The starting design is a nanobody that lies along the N-terminal strand of a YacL family protein from Vibrio. Both chains are numbered sequentially, with no antibody scheme.

Target: MEYEFTRNIFLGEYYVRCEMGYEVVARWLQEEIATSSDKIEQINEIISQSKSNPTKTFQYLGQEISVVFEDGEVLIRENCTGQPLELEEDFSIYESESESSCGLVDFESFLASWSEFIR

Starting binder: QVQLVESGGGLVQPGGSLRLSCAASGSIFSFLDLGWYRQAPGKQRELVAHILATGRIYYADSVKGRFTISRDNAKNTVYLQMNSLKPEDTAVYYCNEGSDRYSSSTGERTNGLDSWGQGTQVTVSS

Predicted structure:
Amino acid sequence: MEYEFTRNIFLGEYYVRCEMGYEVVARWLQEEIATSSDKIEQINEIISQSKSNPTKTFQYLGQEISVVFEDGEVLIRENCTGQPLELEEDFSIYESESESSCGLVDFESFLASWSEFIR
Amino acid sequence: QVQLVESGGGLVQPGGSLRLSCAASGSIFSFLDLGWYRQAPGKQRELVAHILATGRIYYADSVKGRFTISRDNAKNTVYLQMNSLKPEDTAVYYCNEGSDRYSSSTGERTNGLDSWGQGTQVTVSS
């Protein structure tokens, strides 16, 4: 997964871009985490626990986008905010269009790079 | 690496108009926050206008209502339309990105304000 971070020098605004297929990962980092040191610290703790217990499932629940850690993989997906129009029978179609996965090592590097960029 | 080239400056009378162009090379143009800056003799370089990759636009108070920044992603070009020009608009105008960036593919962090082109001279005099 390739990515770019941008900080507008005059506005102090941050932007995250990820390669095609990883747009939800970029949105998650930019919108759910932003520059919050507390949230970054919580996620780093989850990463540490996931490394120590690779068969256990860990989650970081966001307002619109959540992250699931299991088996050395990280799944980033939109929450089902359109539940009333979900039609219940085809809910999985919306999930597959609004999710991405990557390796735990790559995700850790992504978050570490962000942590360094915003410091 | 993005290369930015300014053009379109010249000599005009007060009340006149000019259109500046900033041509960019490279595949990441649509991801750049780009701006116009100017430096008059004996003054510090100042931001005139910028247009973010998102399309958001900001103007310095001294140019609001007279200058218009726009972006054409098909031509990799940012424009500054300058109307109702005044002698105090006389300056060298520069195009540059106003952002600090990190790329995972290169592992490099760059600041757009660390390097500047030659600029384009705008002179407003009667």

The binder's CDR3 pairs backbone to backbone with target Y3, F5, R7 and I9, while its Y102 rests against target Y3, F5, S113 and F117. Framework residues Y37 and L47 meet target F10, and CDR2 covers target L11, E13 and Y15. In CDR1, F31 touches target R17 and D33 hydrogen-bonds to target N8. All structures and changes in binding here are computed, not measured. Each trial makes replacements in the binder, starting from the baseline, the best design so far.

The first trial makes L32->Y and D100->E. L32 has no lasting target contact, and D100 shares a backbone hydrogen bond with target R7. Should both be made, recognition is predicted to improve, and this variant becomes the baseline. E100 keeps that bond and adds a salt bridge to target R7, plausibly through its longer reach. Y32 stays off the target, though an indirect contribution is possible.

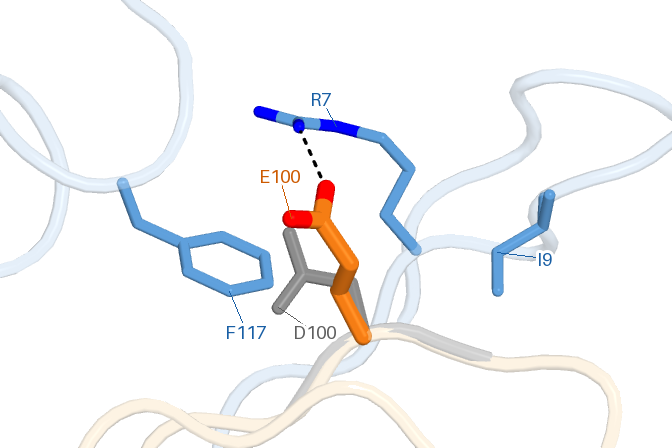
D100->E beside target R7, I9 and F117, with the old side chain gray, the new one orange and target residues blue. Each close-up shows one of several predicted models, with close polar atoms joined by dashes; the text follows the consensus of the predictions, so the two can differ.

Next come I28->V, L52->N and R101->G. I28 touches target R17, L52 touches target L11, and R101 lies on target E4 and T6, forming a salt bridge with the glutamate. If the binder takes these on, its predicted engagement is impaired. N52 hydrogen-bonds to target E13 and Y15, but this apparently cannot offset the loss of the salt bridge and of packing at all three positions.

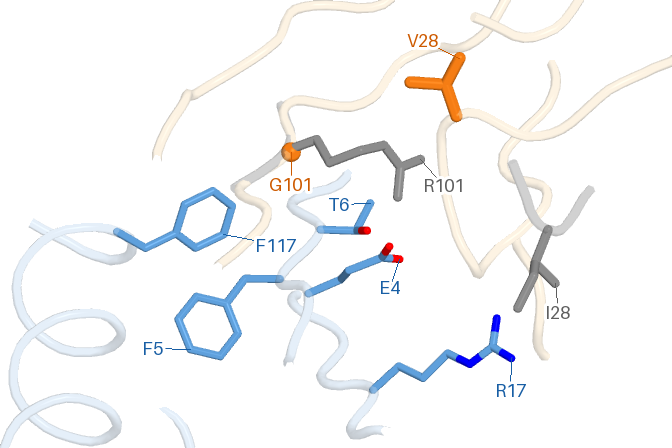
R101->G and I28->V with target E4, T6 and R17.

G98->V alters a CDR3 residue whose backbone bonds to target I9. Its computed effect on binding is an improvement, and it is kept. V98 retains the bond and packs against target F10, while binder H50 reaches target L11. Valine suits an extended backbone and probably fills space that glycine leaves beside the aromatic ring.

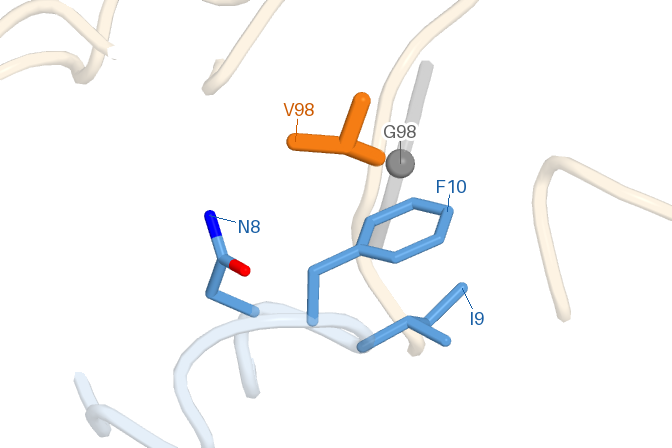
G98->V with target N8, I9 and F10.

L52->E and S99->T exchange a leucine resting on target L11 and a serine that grazes target T6 through I9. The modelled complex binds less tightly than the baseline. T99 packs on target R7, but E52 gives up the hydrophobic contact and brings a negative charge near target E13, a likely source of repulsion.

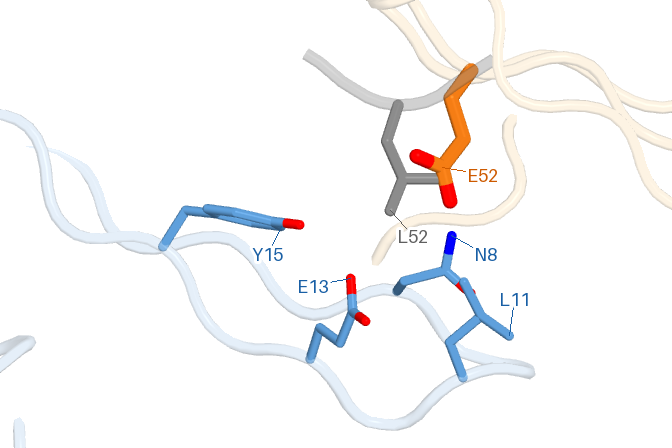
L52->E with target L11, E13 and Y15.

The next trial combines I28->L, S103->P, R109->L and L113->F. I28 brushes target R17, S103 brushes target Y3 and E4, and L113 sits on target I9. R109, though near the like-charged target R7, lies on target F117 and bonds to its backbone and that of target E116. Should these be made, recognition is expected to deteriorate. P103, L109 and F113 all pack on the target, but leucine cannot supply the arginine's hydrogen bonds, which may explain part of the decline.

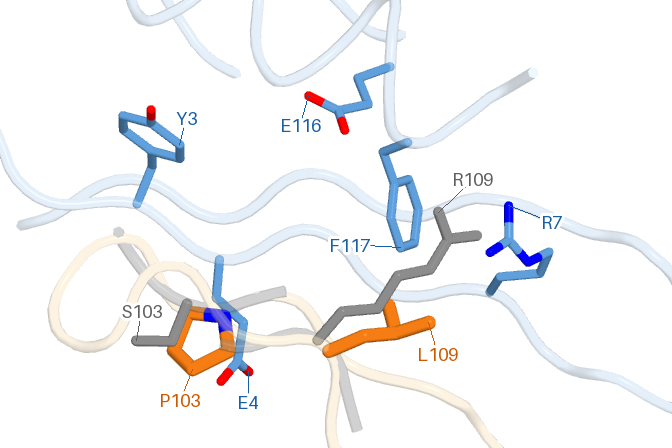
R109->L and S103->P with target Y3, E4, E116 and F117.

D33->T and S99->P replace the aspartate bonded to target N8 and the serine skirting target T6 through I9. With these, predicted engagement is severely impaired, and no reliable bound arrangement emerges. Proline restricts the backbone and lacks an amide hydrogen, so it may distort the stretch of CDR3 that pairs with the target.

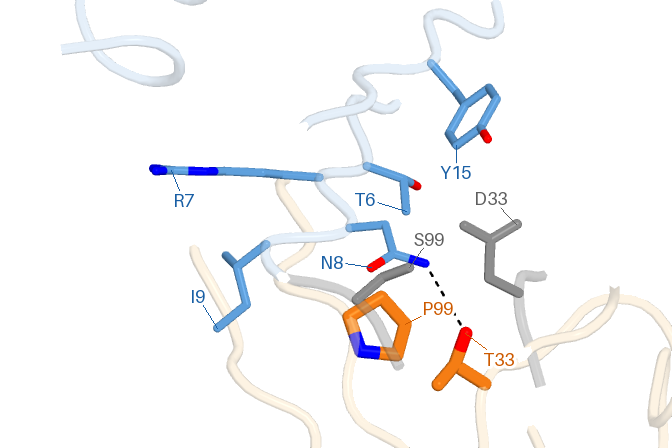
S99->P and D33->T with target T6, R7, N8 and I9.

I28->D and Y58->I alter a residue grazing target R17 and one now without steady contact. Their computed effect is about neutral, so the baseline stands. D28 forms a salt bridge with target R17, and I58 just reaches target L11. A charge pair must repay the cost of shedding water, which may limit its value.

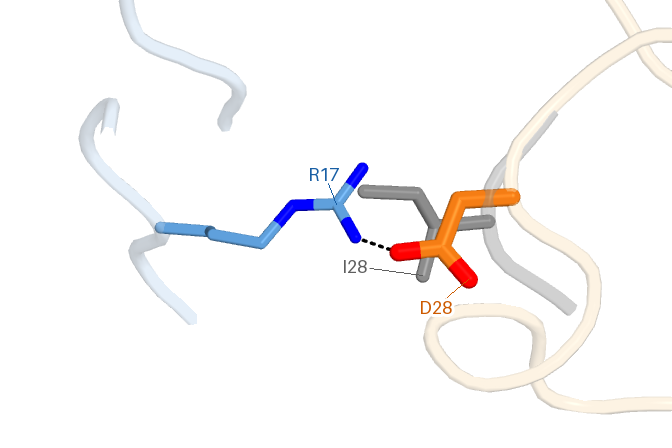
I28->D with target R17.

S99->D, made alone, revisits the serine lying loosely along target T6 through I9. The modelled complex binds about as tightly as the baseline, which is retained. D99 packs on target T6 and R7 but forms no salt bridge, perhaps explaining why its charge adds little.

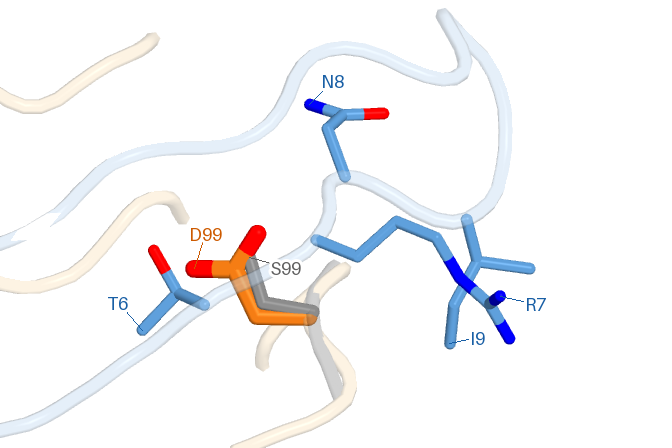
S99->D with target T6, R7, N8 and I9.

I28->D and S99->D, both at lightly touching positions, now join S30->R, at a position with no steady contact. Should all three be made, recognition is predicted to improve, and they are carried forward. D28 pairs with target R17, D99 rests on target T6, and R30 stays off the target. Since neither aspartate brought a gain in its earlier trial, the contacts do not readily explain this one.

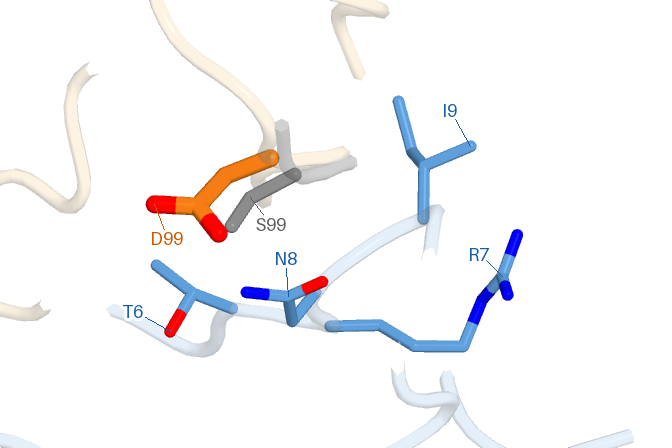
S99->D in the triple variant, with target T6, R7, N8 and I9.

V98->G, R109->M and L113->I change three CDR3 residues that lie on target F10, F117 and I9, respectively. If the binder takes them on, its expected engagement is greatly impaired. M109 and I113 still pack, but G98 loses target F10 and M109 makes no hydrogen bond to the target backbone. Undoing the favorable valine probably accounts for some of the loss.

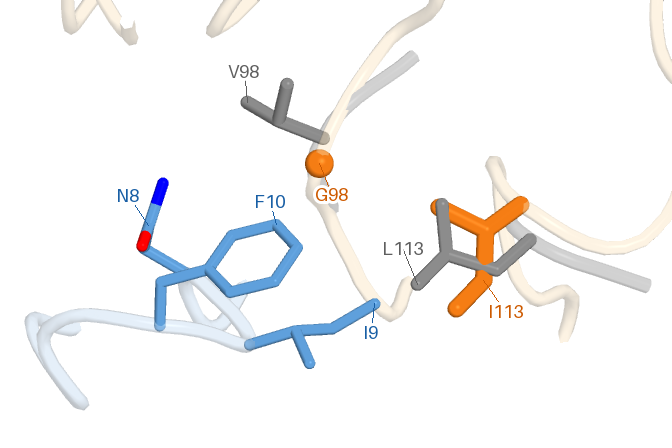
V98->G and L113->I with target N8, I9 and F10.

S104->R replaces a serine hydrogen-bonded to target E2 and to the backbone of target Y3. The computed effect is roughly neutral, and it is not adopted. R104 keeps the backbone pairing, forms a salt bridge with target E2 and bonds to the backbone of target M1. Near a probably mobile chain end, this may merely trade one set of polar contacts for another.

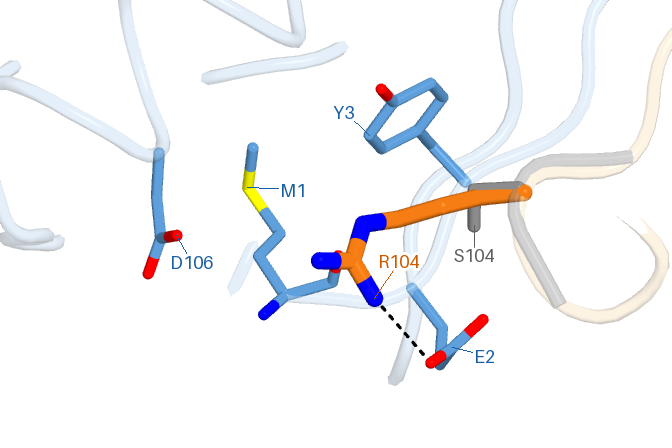
S104->R with target M1, E2 and Y3.

D28->I, Y58->I, V98->D and D99->S alter residues that meet target R17, L11, F10 and T6, respectively. The modelled complex binds less tightly than the baseline. D98 hydrogen-bonds to target N8 and still touches target F10, but a carboxylate is likely a poor neighbor for that ring. The salt bridge to target R17 and binder L47's contact with target F10 also disappear.

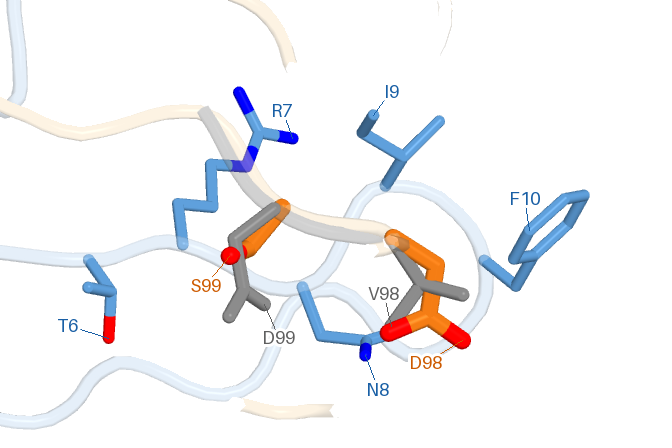
V98->D and D99->S with target T6, N8, I9 and F10.

D33->I, R101->K and Y102->R follow. D33 bonds to target N8, R101 pairs with target E4, and Y102 nestles among target Y3, F5, S113 and F117. Should these be made, recognition is predicted to deteriorate sharply. R102 gains a salt bridge to target E116 but leaves target Y3, and probably fits the aromatic cluster poorly. K101 bonds to target T6 without the salt bridge, and I33 loses the hydrogen bond, so the cause may be shared.

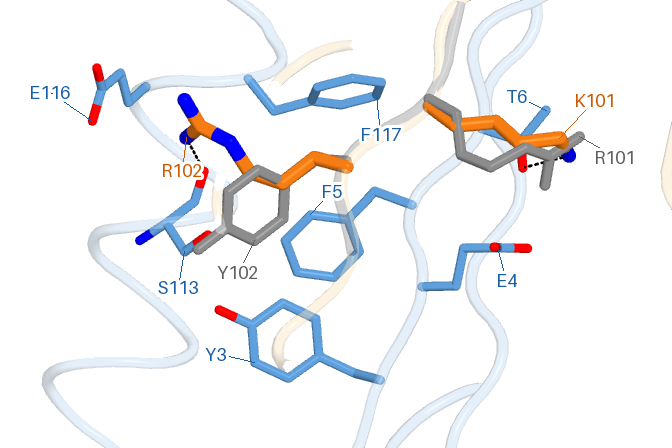
Y102->R and R101->K with target Y3, E4, F5, E116 and F117.

Another trial makes D33->T, T54->S, Y58->I and G112->S. D33 bonds to target N8 and Y58 rests on target L11, while the other two have no steady contact. With these, predicted engagement is enhanced, giving a new baseline. T33 only grazes target N8, which now bonds to binder H50, and I58 and S112 make faint contacts. The change of partner may help, but no replacement is isolated. Tolerance of T33 here further implicates P99 in the earlier loss of a bound arrangement.

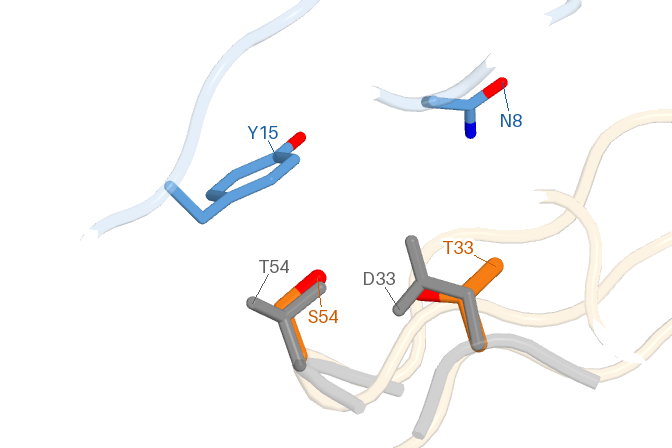
D33->T and T54->S with target N8 and Y15.

N111->K changes a CDR3 residue that scarcely meets target I9. Its computed effect is a large reduction in binding. K111 makes no steady contact, binder V98 and L113 lose their hold on target I9, and binder Y37 leaves target F10. Despite new contacts elsewhere, this suggests that the asparagine supports the shape of the loop.

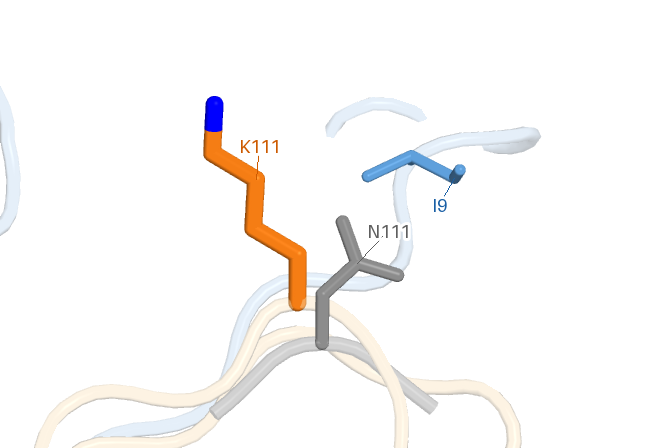
N111->K with target I9.

D99->K, E100->T and S104->R replace residues that engage target T6, R7, and E2 and Y3, respectively. The complex is predicted to bind far less tightly, and no dependable pose is found. R104 was tolerated alone, so suspicion falls on removing two acids and adding a lysine near the positively charged target R7.

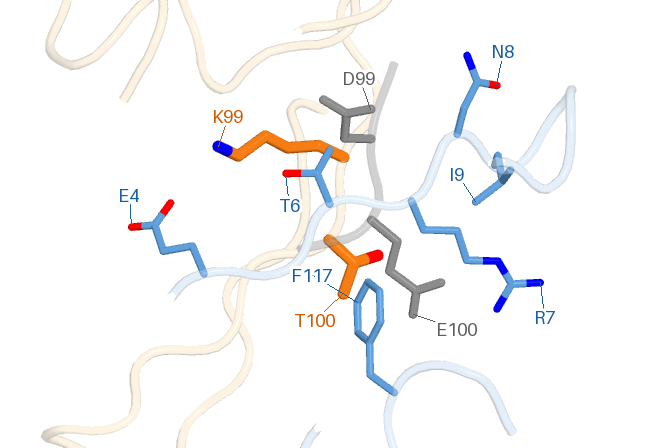
E100->T and D99->K with target T6, R7 and N8.

V98->N exchanges the valine that packs on target F10 and bonds to the backbone of target I9. Should it be made, recognition is expected to deteriorate greatly. N98 keeps the backbone bond and adds bonds to target N8, but loses target F10, and binder D28's salt bridge lapses. The new polar contacts seem a poor substitute for hydrophobic packing.

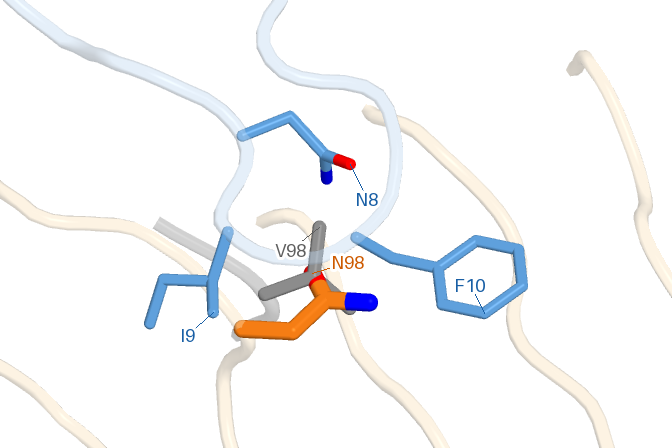
V98->N with target N8, I9 and F10.

V98->W, R109->F and L113->F put aromatic rings in place of the two residues lying against target I9 and F10 and the arginine bonded to the backbone of target E116 and F117. Predicted engagement is severely impaired, with no credible bound structure. Crowding around target F10 and loss of the arginine's bonds are plausible causes, though there are no contacts to confirm either.

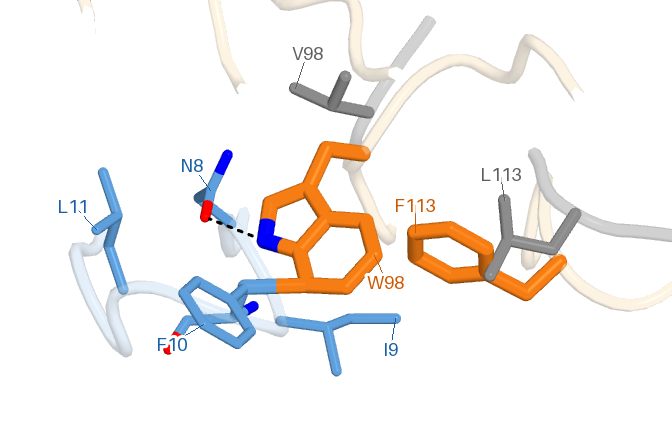
V98->W and L113->F with target I9, F10 and L11.

The best design carries I28->D, S30->R, L32->Y, D33->T, T54->S, Y58->I, G98->V, S99->D, D100->E and G112->S. It is predicted to bind far better than the start, with a confidently modelled interface.

Final binder: QVQLVESGGGLVQPGGSLRLSCAASGSDFRFYTLGWYRQAPGKQRELVAHILASGRIIYADSVKGRFTISRDNAKNTVYLQMNSLKPEDTAVYYCNEVDERYSSSTGERTNSLDSWGQGTQVTVSS

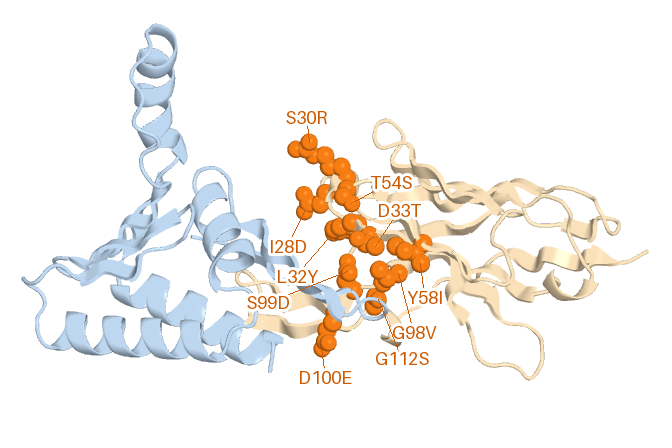
The whole final complex, with the target pale blue, the binder pale orange and side chains that differ from the start as orange spheres.

The predictions favor a CDR3 that pairs with the target's backbone from Y3 to I9, with side chains matched to that strand. The clearest preference is for a compact hydrophobic residue, valine, at binder position 98, which joins Y37, L47 and L113 around target F10. N111 is also worth keeping, despite its slight contact. Evidence from combined replacements favors E100 opposite target R7, R101 opposite target E4, aromatic Y102 among the target's rings, R109 at the backbone of target E116 and F117, and hydrophobic L52 on target L11. Binder positions 28 and 104 are more forgiving, and a salt bridge there does not by itself promise a gain. The predictions argue against glycine, polar or very bulky residues at binder position 98, proline or lysine at 99, lysine at 111, and an acid at 52 beside target E13.